The target was a TerB family tellurite resistance protein from Olleya.

Target sequence: MSNSTNLQQQLYQNLGKLFYAIAMSDGVVENSEIEALKKAVHNLWNNSKDAVVMVDAFHWLNDDREYTSEQCFKSFTQFKKANQDLFSEEIKKKIKDTAIAIASSFAKTNKSELLLLAKLEIELNKD

Starting binder sequence: SDEEKEFYVDRIVKLSGNPKIRKKLKKVLKKINKEIVEVVFVIIEEGGGHLSPSELKAVFKMILKILKHQGPNMEDEIKEIEELEKLLD

Co-folded model of the target and the binder:
Amino acid sequence: MSNSTNLQQQLYQNLGKLFYAIAMSDGVVENSEIEALKKAVHNLWNNSKDAVVMVDAFHWLNDDREYTSEQCFKSFTQFKKANQDLFSEEIKKKIKDTAIAIASSFAKTNKSELLLLAKLEIELNKD
Amino acid sequence: SDEEKEFYVDRIVKLSGNPKIRKKLKKVLKKINKEIVEVVFVIIEEGGGHLSPSELKAVFKMILKILKHQGPNMEDEIKEIEELEKLLD
Repeated sequence: MSNSTNLQQQLYQNLGKLFYAIAMSDGVVENSEIEALKKAVHNLWNNSKDAVVMVDAFHWLNDDREYTSEQCFKSFTQFKKANQDLFSEEIKKKIKDTAIAIASSFAKTNKSELLLLAKLEIELNKD
Repeated sequence: SDEEKEFYVDRIVKLSGNPKIRKKLKKVLKKINKEIVEVVFVIIEEGGGHLSPSELKAVFKMILKILKHQGPNMEDEIKEIEELEKLLD
């Protein structure tokens, strides 16, 4: 229960919130979006123990359905603002690539997803 | 509709506040679909009526990634956005 282990786990939990916010932006999480996340965990995040925390957080939110897309996105941005040191350029690139993969897993990215992707890009370019 | 898109295009170009990029920005906005144009407008409105050059560049970087994912039919749009990004540097 060290602080660094706790912060790293919090990072990946908040990434799960972010990716859920994107997938849930139009009110429905499609199976293709779930598969896009799993593929990104394998290809970009190397199926690490930490990446599993991200997927578990996503599934918990999707099963629970208590939190809106907007609430989850806001929670992520608050975490990022409070913990900017955790967001290396490498991590930011993986986050952006994963978000786009989820949003583009359906035939065409919808307006709600485009808006969140634009807000994400702006947030991650604030240092 | 085409009329709604033209409204958003004209508003975005006016609000950009940077005459150096107005012509190119208008050309880009006319080529991309209305839904993307509307997103750009909403982001500017939420920012108090303007985006900094770096914020605008960030938005177009996201759009570029999506267009590249959609395949080769978007080559003209991609080229125009890449040229716009260079003006925002």

All structures and changes in binding described here were predicted, not measured.

The first mutant changed binder Val42 to Gly and Lys65 to Trp, and was predicted to bind more weakly than the starting design. Neither protein could be placed reliably on the target, so contacts offered no explanation. The starting design remained the running best.

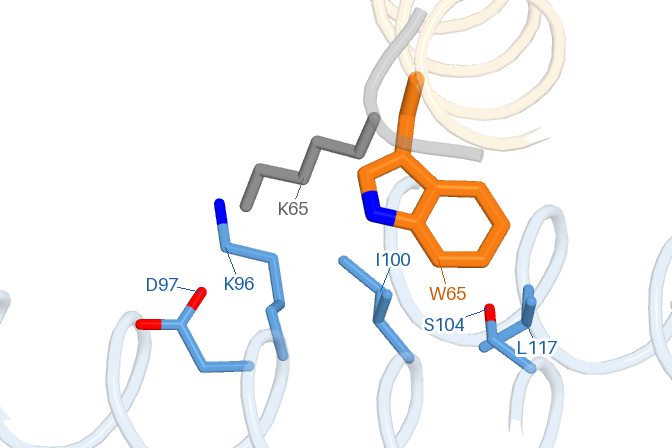
Binder Lys65 to Trp is shown with target Lys96, Asp97 and Ile100, with the old side chain gray, the new one orange and target residues blue. Each close-up shows one of several predicted models, with close polar atoms joined by dashes; the text goes by what most predictions agree on, which may be fewer bonds.

With binder Glu35 to His, Val39 to Phe and Gln70 to Leu, computed binding came out weaker than for the running best. The binding mode was again uncertain, leaving the cause unknown, and the edits were dropped.

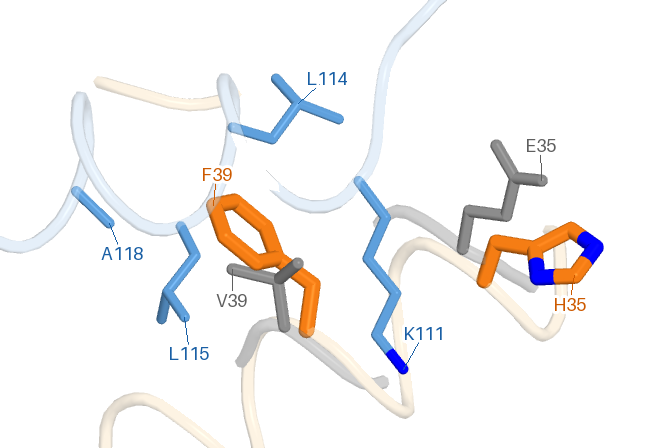
Binder Val39 to Phe and Glu35 to His are shown with target Lys111, Leu114, Leu115 and Ala118.

Given binder Glu35 to Asp, Lys65 to His and Ile66 to Ala, binding was expected to improve. A well-defined complex emerged, with Asp35 of helix 3 against target Lys111. On helix 4, His65 rested on target Ile100 and Ala66 grazed target Leu114. The smaller alanine may have let the helix settle closer, although no edit was tested alone. All three were carried forward.

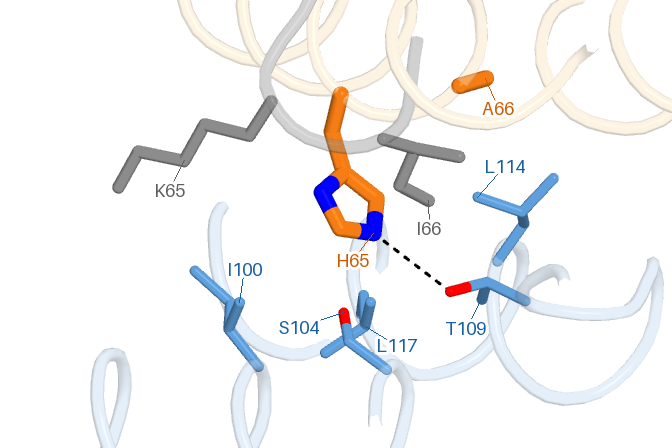
Binder Lys65 to His and Ile66 to Ala are shown with target Ile100 and Leu114, the old binder overlaid on the new pose.

Glu38 to Arg and Lys61 to Arg in the binder gave a mutant predicted to bind more poorly than the running best. Glu38, on helix 3, had formed a salt bridge with target Lys111, while Lys61, on helix 4, had only brushed target Glu121. The mutant had no reliable placement, plausibly because Arg38 turned an attraction into a repulsion.

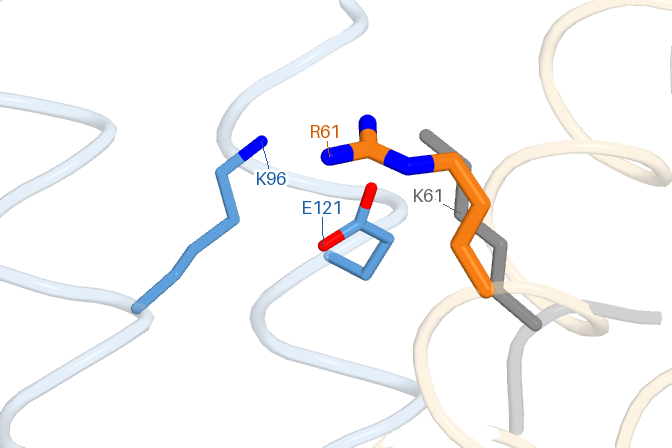
Binder Lys61 to Arg is shown with target Lys96 and Glu121.

The mutant carrying binder Asp35 to Gln, Glu55 to Gln and Gln70 to Ile performed worse in the modelling than the running best. Asp35 had lain against target Lys111, while Glu55 and Gln70 had skimmed target Ile122 and Lys108, respectively. The new geometry was unresolved, but removing two negative charges may have reduced attraction to this lysine-rich surface.

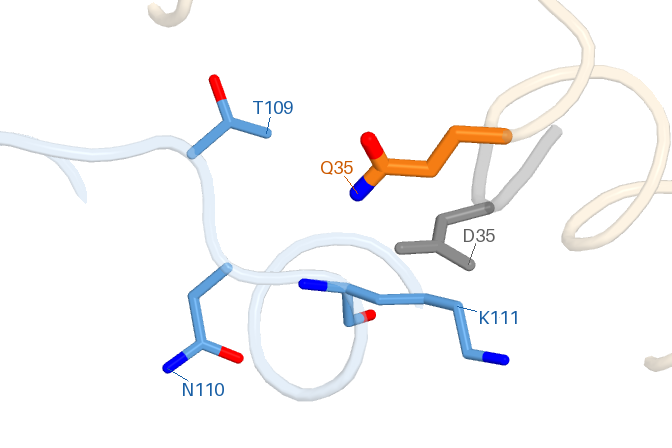
Binder Asp35 to Gln is shown with target Thr109, Asn110 and Lys111.

Compared with the running best, the mutant with binder Glu38 to Gln and Glu46 to Arg was predicted to bind far more weakly. These helix 3 glutamates had formed salt bridges with target Lys111 and Lys119, respectively. Neutralizing one and reversing the other probably removed two electrostatic anchors, and no convincing complex remained.

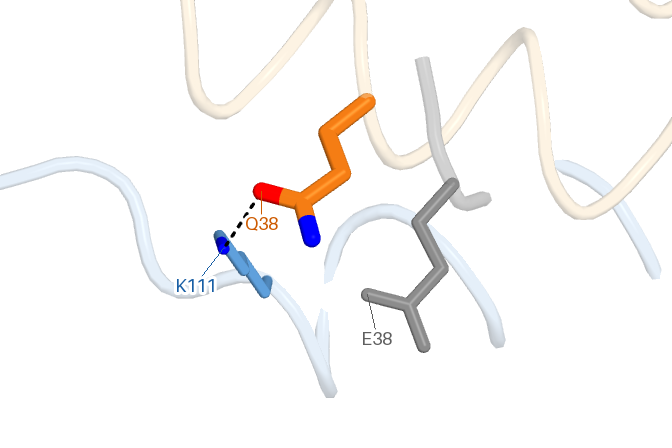
Binder Glu38 to Gln is shown with target Lys111.

With binder Glu38 to Ala and Ile43 to Leu, modelled binding came out weaker than for the running best. Alanine could not pair with target Lys111, and leucine, branched differently, may have fitted less well where Ile43 had met target Leu115 and Ala118. The mutant's position was uncertain, and the two effects could not be separated.

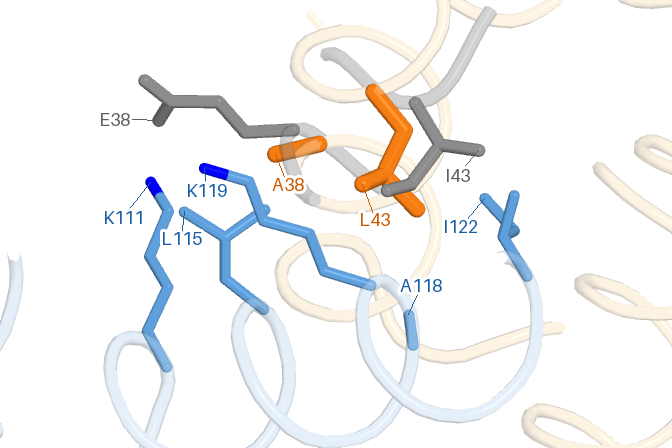
Binder Ile43 to Leu and Glu38 to Ala are shown with target Lys111, Leu115 and Ala118.

Given binder Glu38 to Ile and Glu46 to Phe, the expected binding was diminished. No dependable arrangement was found. Hydrophobic side chains can lie along a lysine's carbon chain but cannot balance its charge, so losing the bridges to target Lys111 and Lys119 was a likely cause.

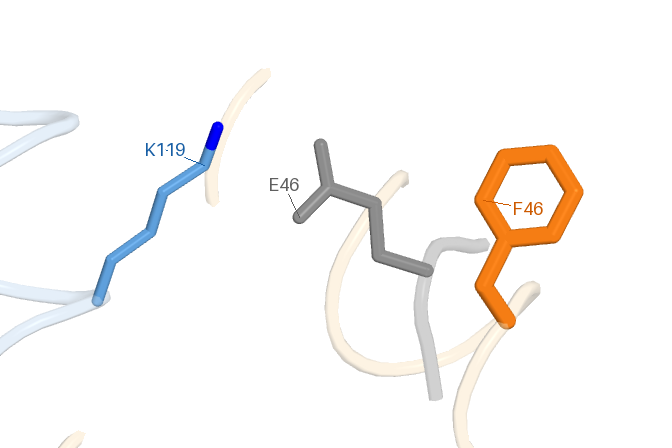
Binder Glu46 to Phe is shown with target Lys119, the mutant overlaid on the earlier design's pose.

Glu55 to His and Lys61 to Arg left the binder's predicted affinity roughly on par with the running best. His55 sat more fully on target Ile122, and binder Ile43 and Gln70 gained contacts with target Lys119 and Thr109, respectively. Arg61 formed a salt bridge with target Glu121 but also approached the positive target Lys96, which may have offset the gains. Neither edit was kept.

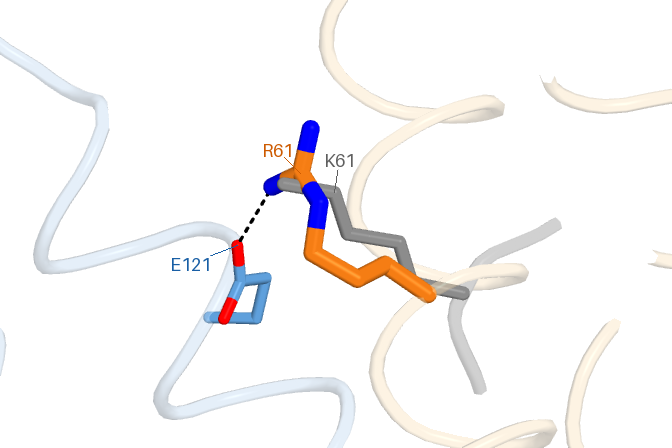
Binder Lys61 to Arg is shown with target Glu121.

Against the target, the mutant with binder Asp35 to Tyr and Glu38 to Gln was computed to perform worse than the running best. Both acidic residues had contacted target Lys111, and without them the binder had no clear placement. This suggested again that the lysine favored negatively charged neighbors.

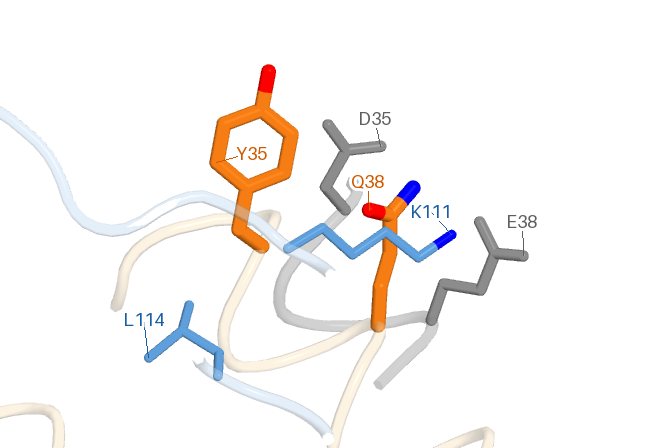
Binder Asp35 to Tyr and Glu38 to Gln are shown with target Lys111 and Leu114.

The mutant combining binder Val42 to Glu and Glu55 to Asn was predicted to bind more tightly than the running best. Glu42 touched target Leu115 less than valine had, while Asn55 kept a light contact with target Ile122 and added one with target Asn125. The benefit may have lain elsewhere, as binder Ile43, Val59 and Gln70 now rested against target Lys119, Ala118 and Lys108, respectively. Both edits were retained.

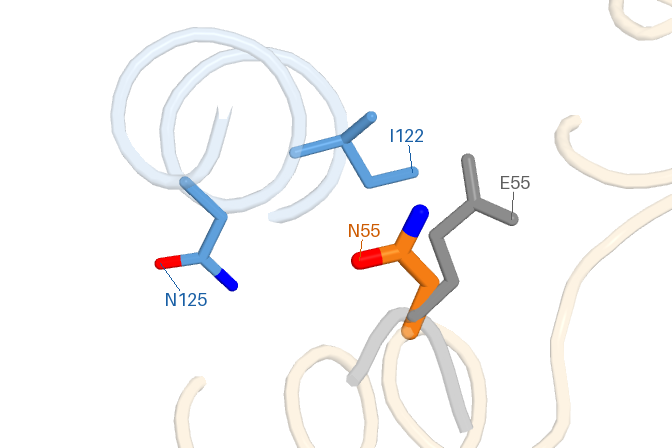
Binder Glu55 to Asn is shown with target Ile122 and Asn125.

With binder Ala58 to Met, Met62 to Phe and Gln70 to Leu, predicted binding came out far weaker than for the running best. Ala58 had sat against target Glu121, Met62 had nestled among target Lys96, Ile100, Leu117 and Glu121, and Gln70 had hydrogen-bonded to target Thr109. The complex became ill-defined, perhaps because bulkier residues crowded this face of helix 4 while leucine could not supply those hydrogen bonds.

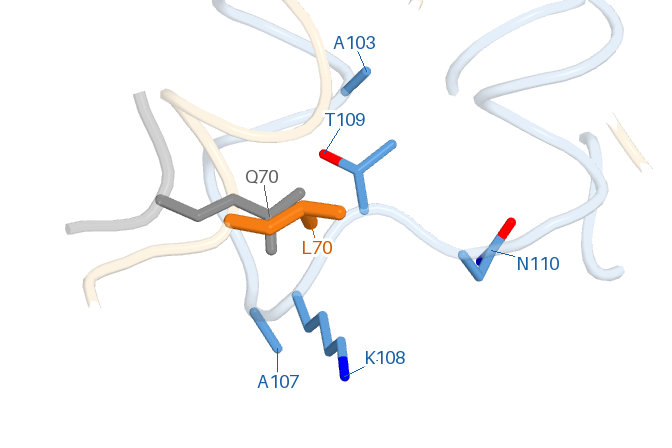
Binder Gln70 to Leu is shown with target Lys108 and Thr109, the mutant overlaid on the earlier design's pose.

Given binder Glu42 to Asn and Gln70 to Glu, binding was expected to diminish. Asn42 brushed target Leu115 much as before. Glu70 stayed against target Lys108 but lost the hydrogen bonds to target Thr109, possibly because a carboxylate, unlike an amide, has no hydrogen to donate. Binder Ile43 also lost contact with target Lys119 and Ile122.

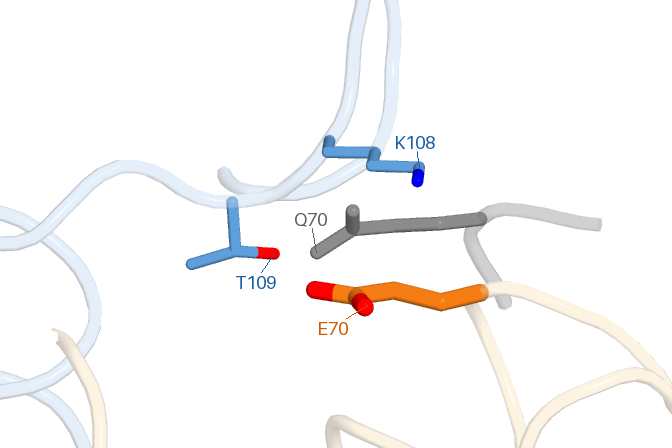
Binder Gln70 to Glu is shown with target Lys108 and Thr109.

Val39 to Met and Met62 to Asn in the binder made its predicted binding far poorer than that of the running best. Val39 had fitted among target Lys111, Leu114 and Leu115, and Met62 had covered target Ile100 and Leu117. No trustworthy structure resulted, but methionine may have been too long for the first site and asparagine too short and polar for the second.

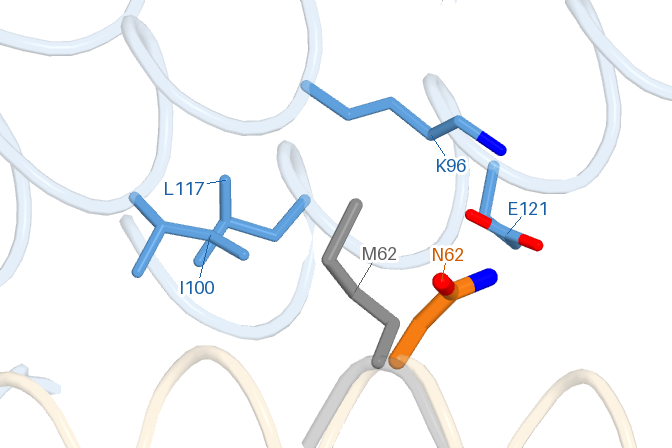
Binder Met62 to Asn is shown with target Lys96, Ile100, Leu117 and Glu121, the mutant overlaid on the earlier design's pose.

Relative to the running best, the mutant with binder His65 to Lys and Gln70 to Lys bound more tightly in the prediction. The restored Lys65 kept the contact with target Ile100 and formed a salt bridge with target Asp97, albeit near the like-charged target Lys93. Lys70 traded the hydrogen bonds to target Thr109 for one to the backbone of target Phe106, suggesting that this loop accepted a donor in more than one place. Binder Met62 slipped off target Ile100. Both edits were carried forward, their separate contributions unknown.

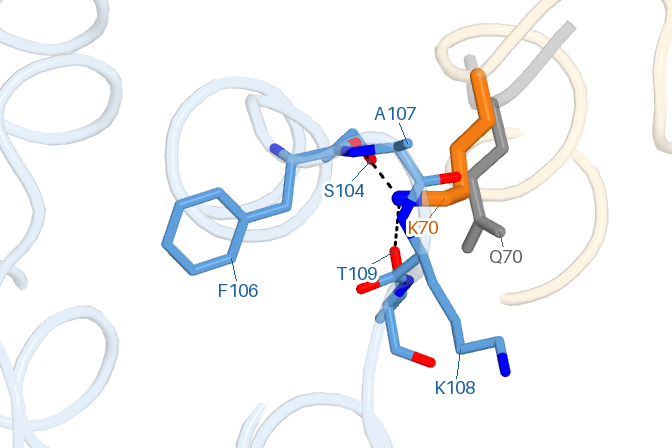
Binder Gln70 to Lys is shown with target Phe106, Lys108 and Thr109.

With binder Met62 to Ile and Ile81 to Leu, computed binding came out stronger than for the running best. Met62 had contacted target Leu117, Ala118 and Glu121; Ile62 gave up Ala118 but reached target Lys96 and Ile100. Binder Lys65 lost both its bridge to target Asp97 and its proximity to target Lys93. Position 81, on helix 5, made no lasting target contact before or after, so a better fit of the branched Ile62 was plausible but unproven. Both edits were kept.

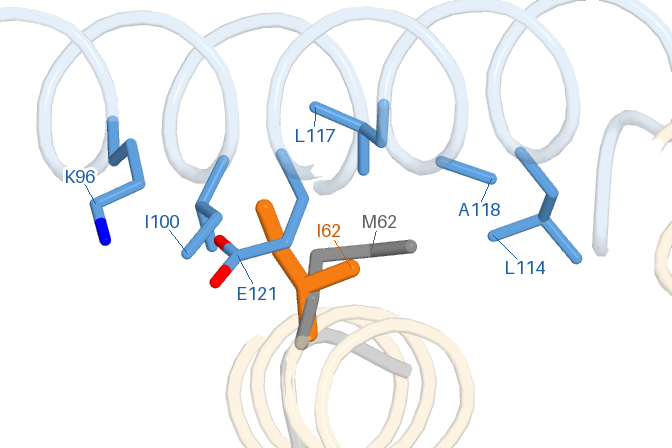
Binder Met62 to Ile is shown with target Lys96, Ile100, Leu117 and Glu121.

Given binder Ala58 to Gly and Leu67 to Tyr, the expected binding was improved. Gly58 retained only slight contact with target Glu121. Whereas Leu67 had merely skimmed target Thr109, Tyr67 lay against target Leu114, where its ring may have buried more hydrophobic surface. The edits were adopted together, and neither could be credited alone.

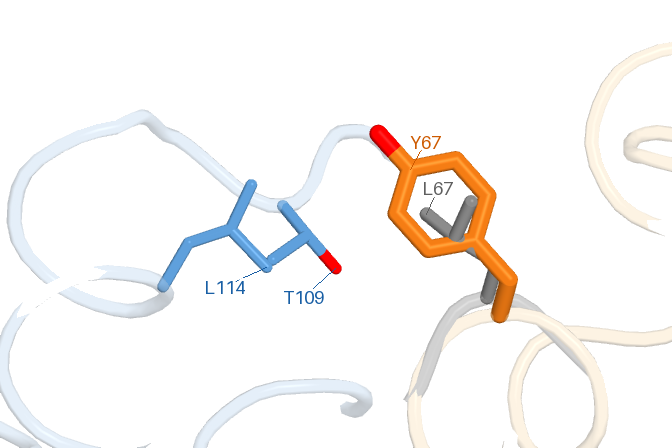
Binder Leu67 to Tyr is shown with target Thr109 and Leu114.

This mutant was the best design overall and was predicted to bind far better than the start. It differed from the starting binder by Glu35 to Asp, Val42 to Glu, Glu55 to Asn, Ala58 to Gly, Met62 to Ile, Ile66 to Ala, Leu67 to Tyr, Gln70 to Lys and Ile81 to Leu.

Final binder sequence: SDEEKEFYVDRIVKLSGNPKIRKKLKKVLKKINKDIVEVVFEIIEEGGGHLSPSNLKGVFKIILKAYKHKGPNMEDEIKELEELEKLLD

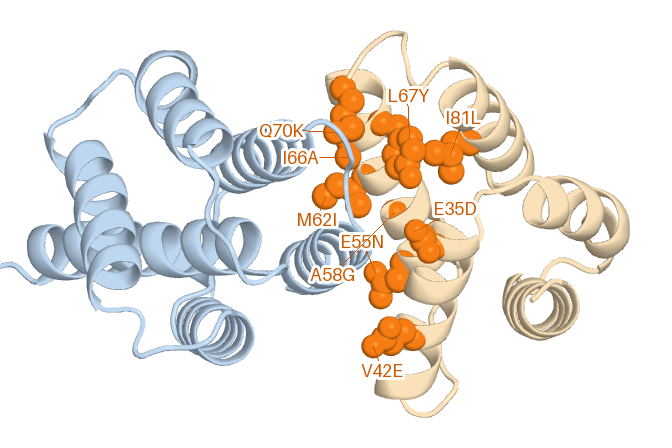
The final complex is shown with the target pale blue, the binder pale orange and side chains that differ from the start as orange spheres.

Overall, the predictions favored a hydrophobic core on binder helices 3 and 4. Branched aliphatic residues at 39, 43, 59, 62 and 63, together with Tyr67, covered target Ile100, Leu114, Leu115, Ala118 and Ile122, with small residues at binder positions 58 and 66. They also favored acidic binder residues at 35 and 38 beside target Lys111, and at 46 opposite target Lys119. At the edges, binder Asn55 hydrogen-bonded to target Asn125, binder Lys65 and His69 lay against target Ile100, and a hydrogen-bond donor at binder position 70 engaged the target loop from Phe106 to Thr109. The changes to avoid, all inferred from combined edits, were removing the acids at 35, 38 or 46, enlarging 39 or 58, placing a polar or aromatic residue at 62, and making 70 hydrophobic or acidic.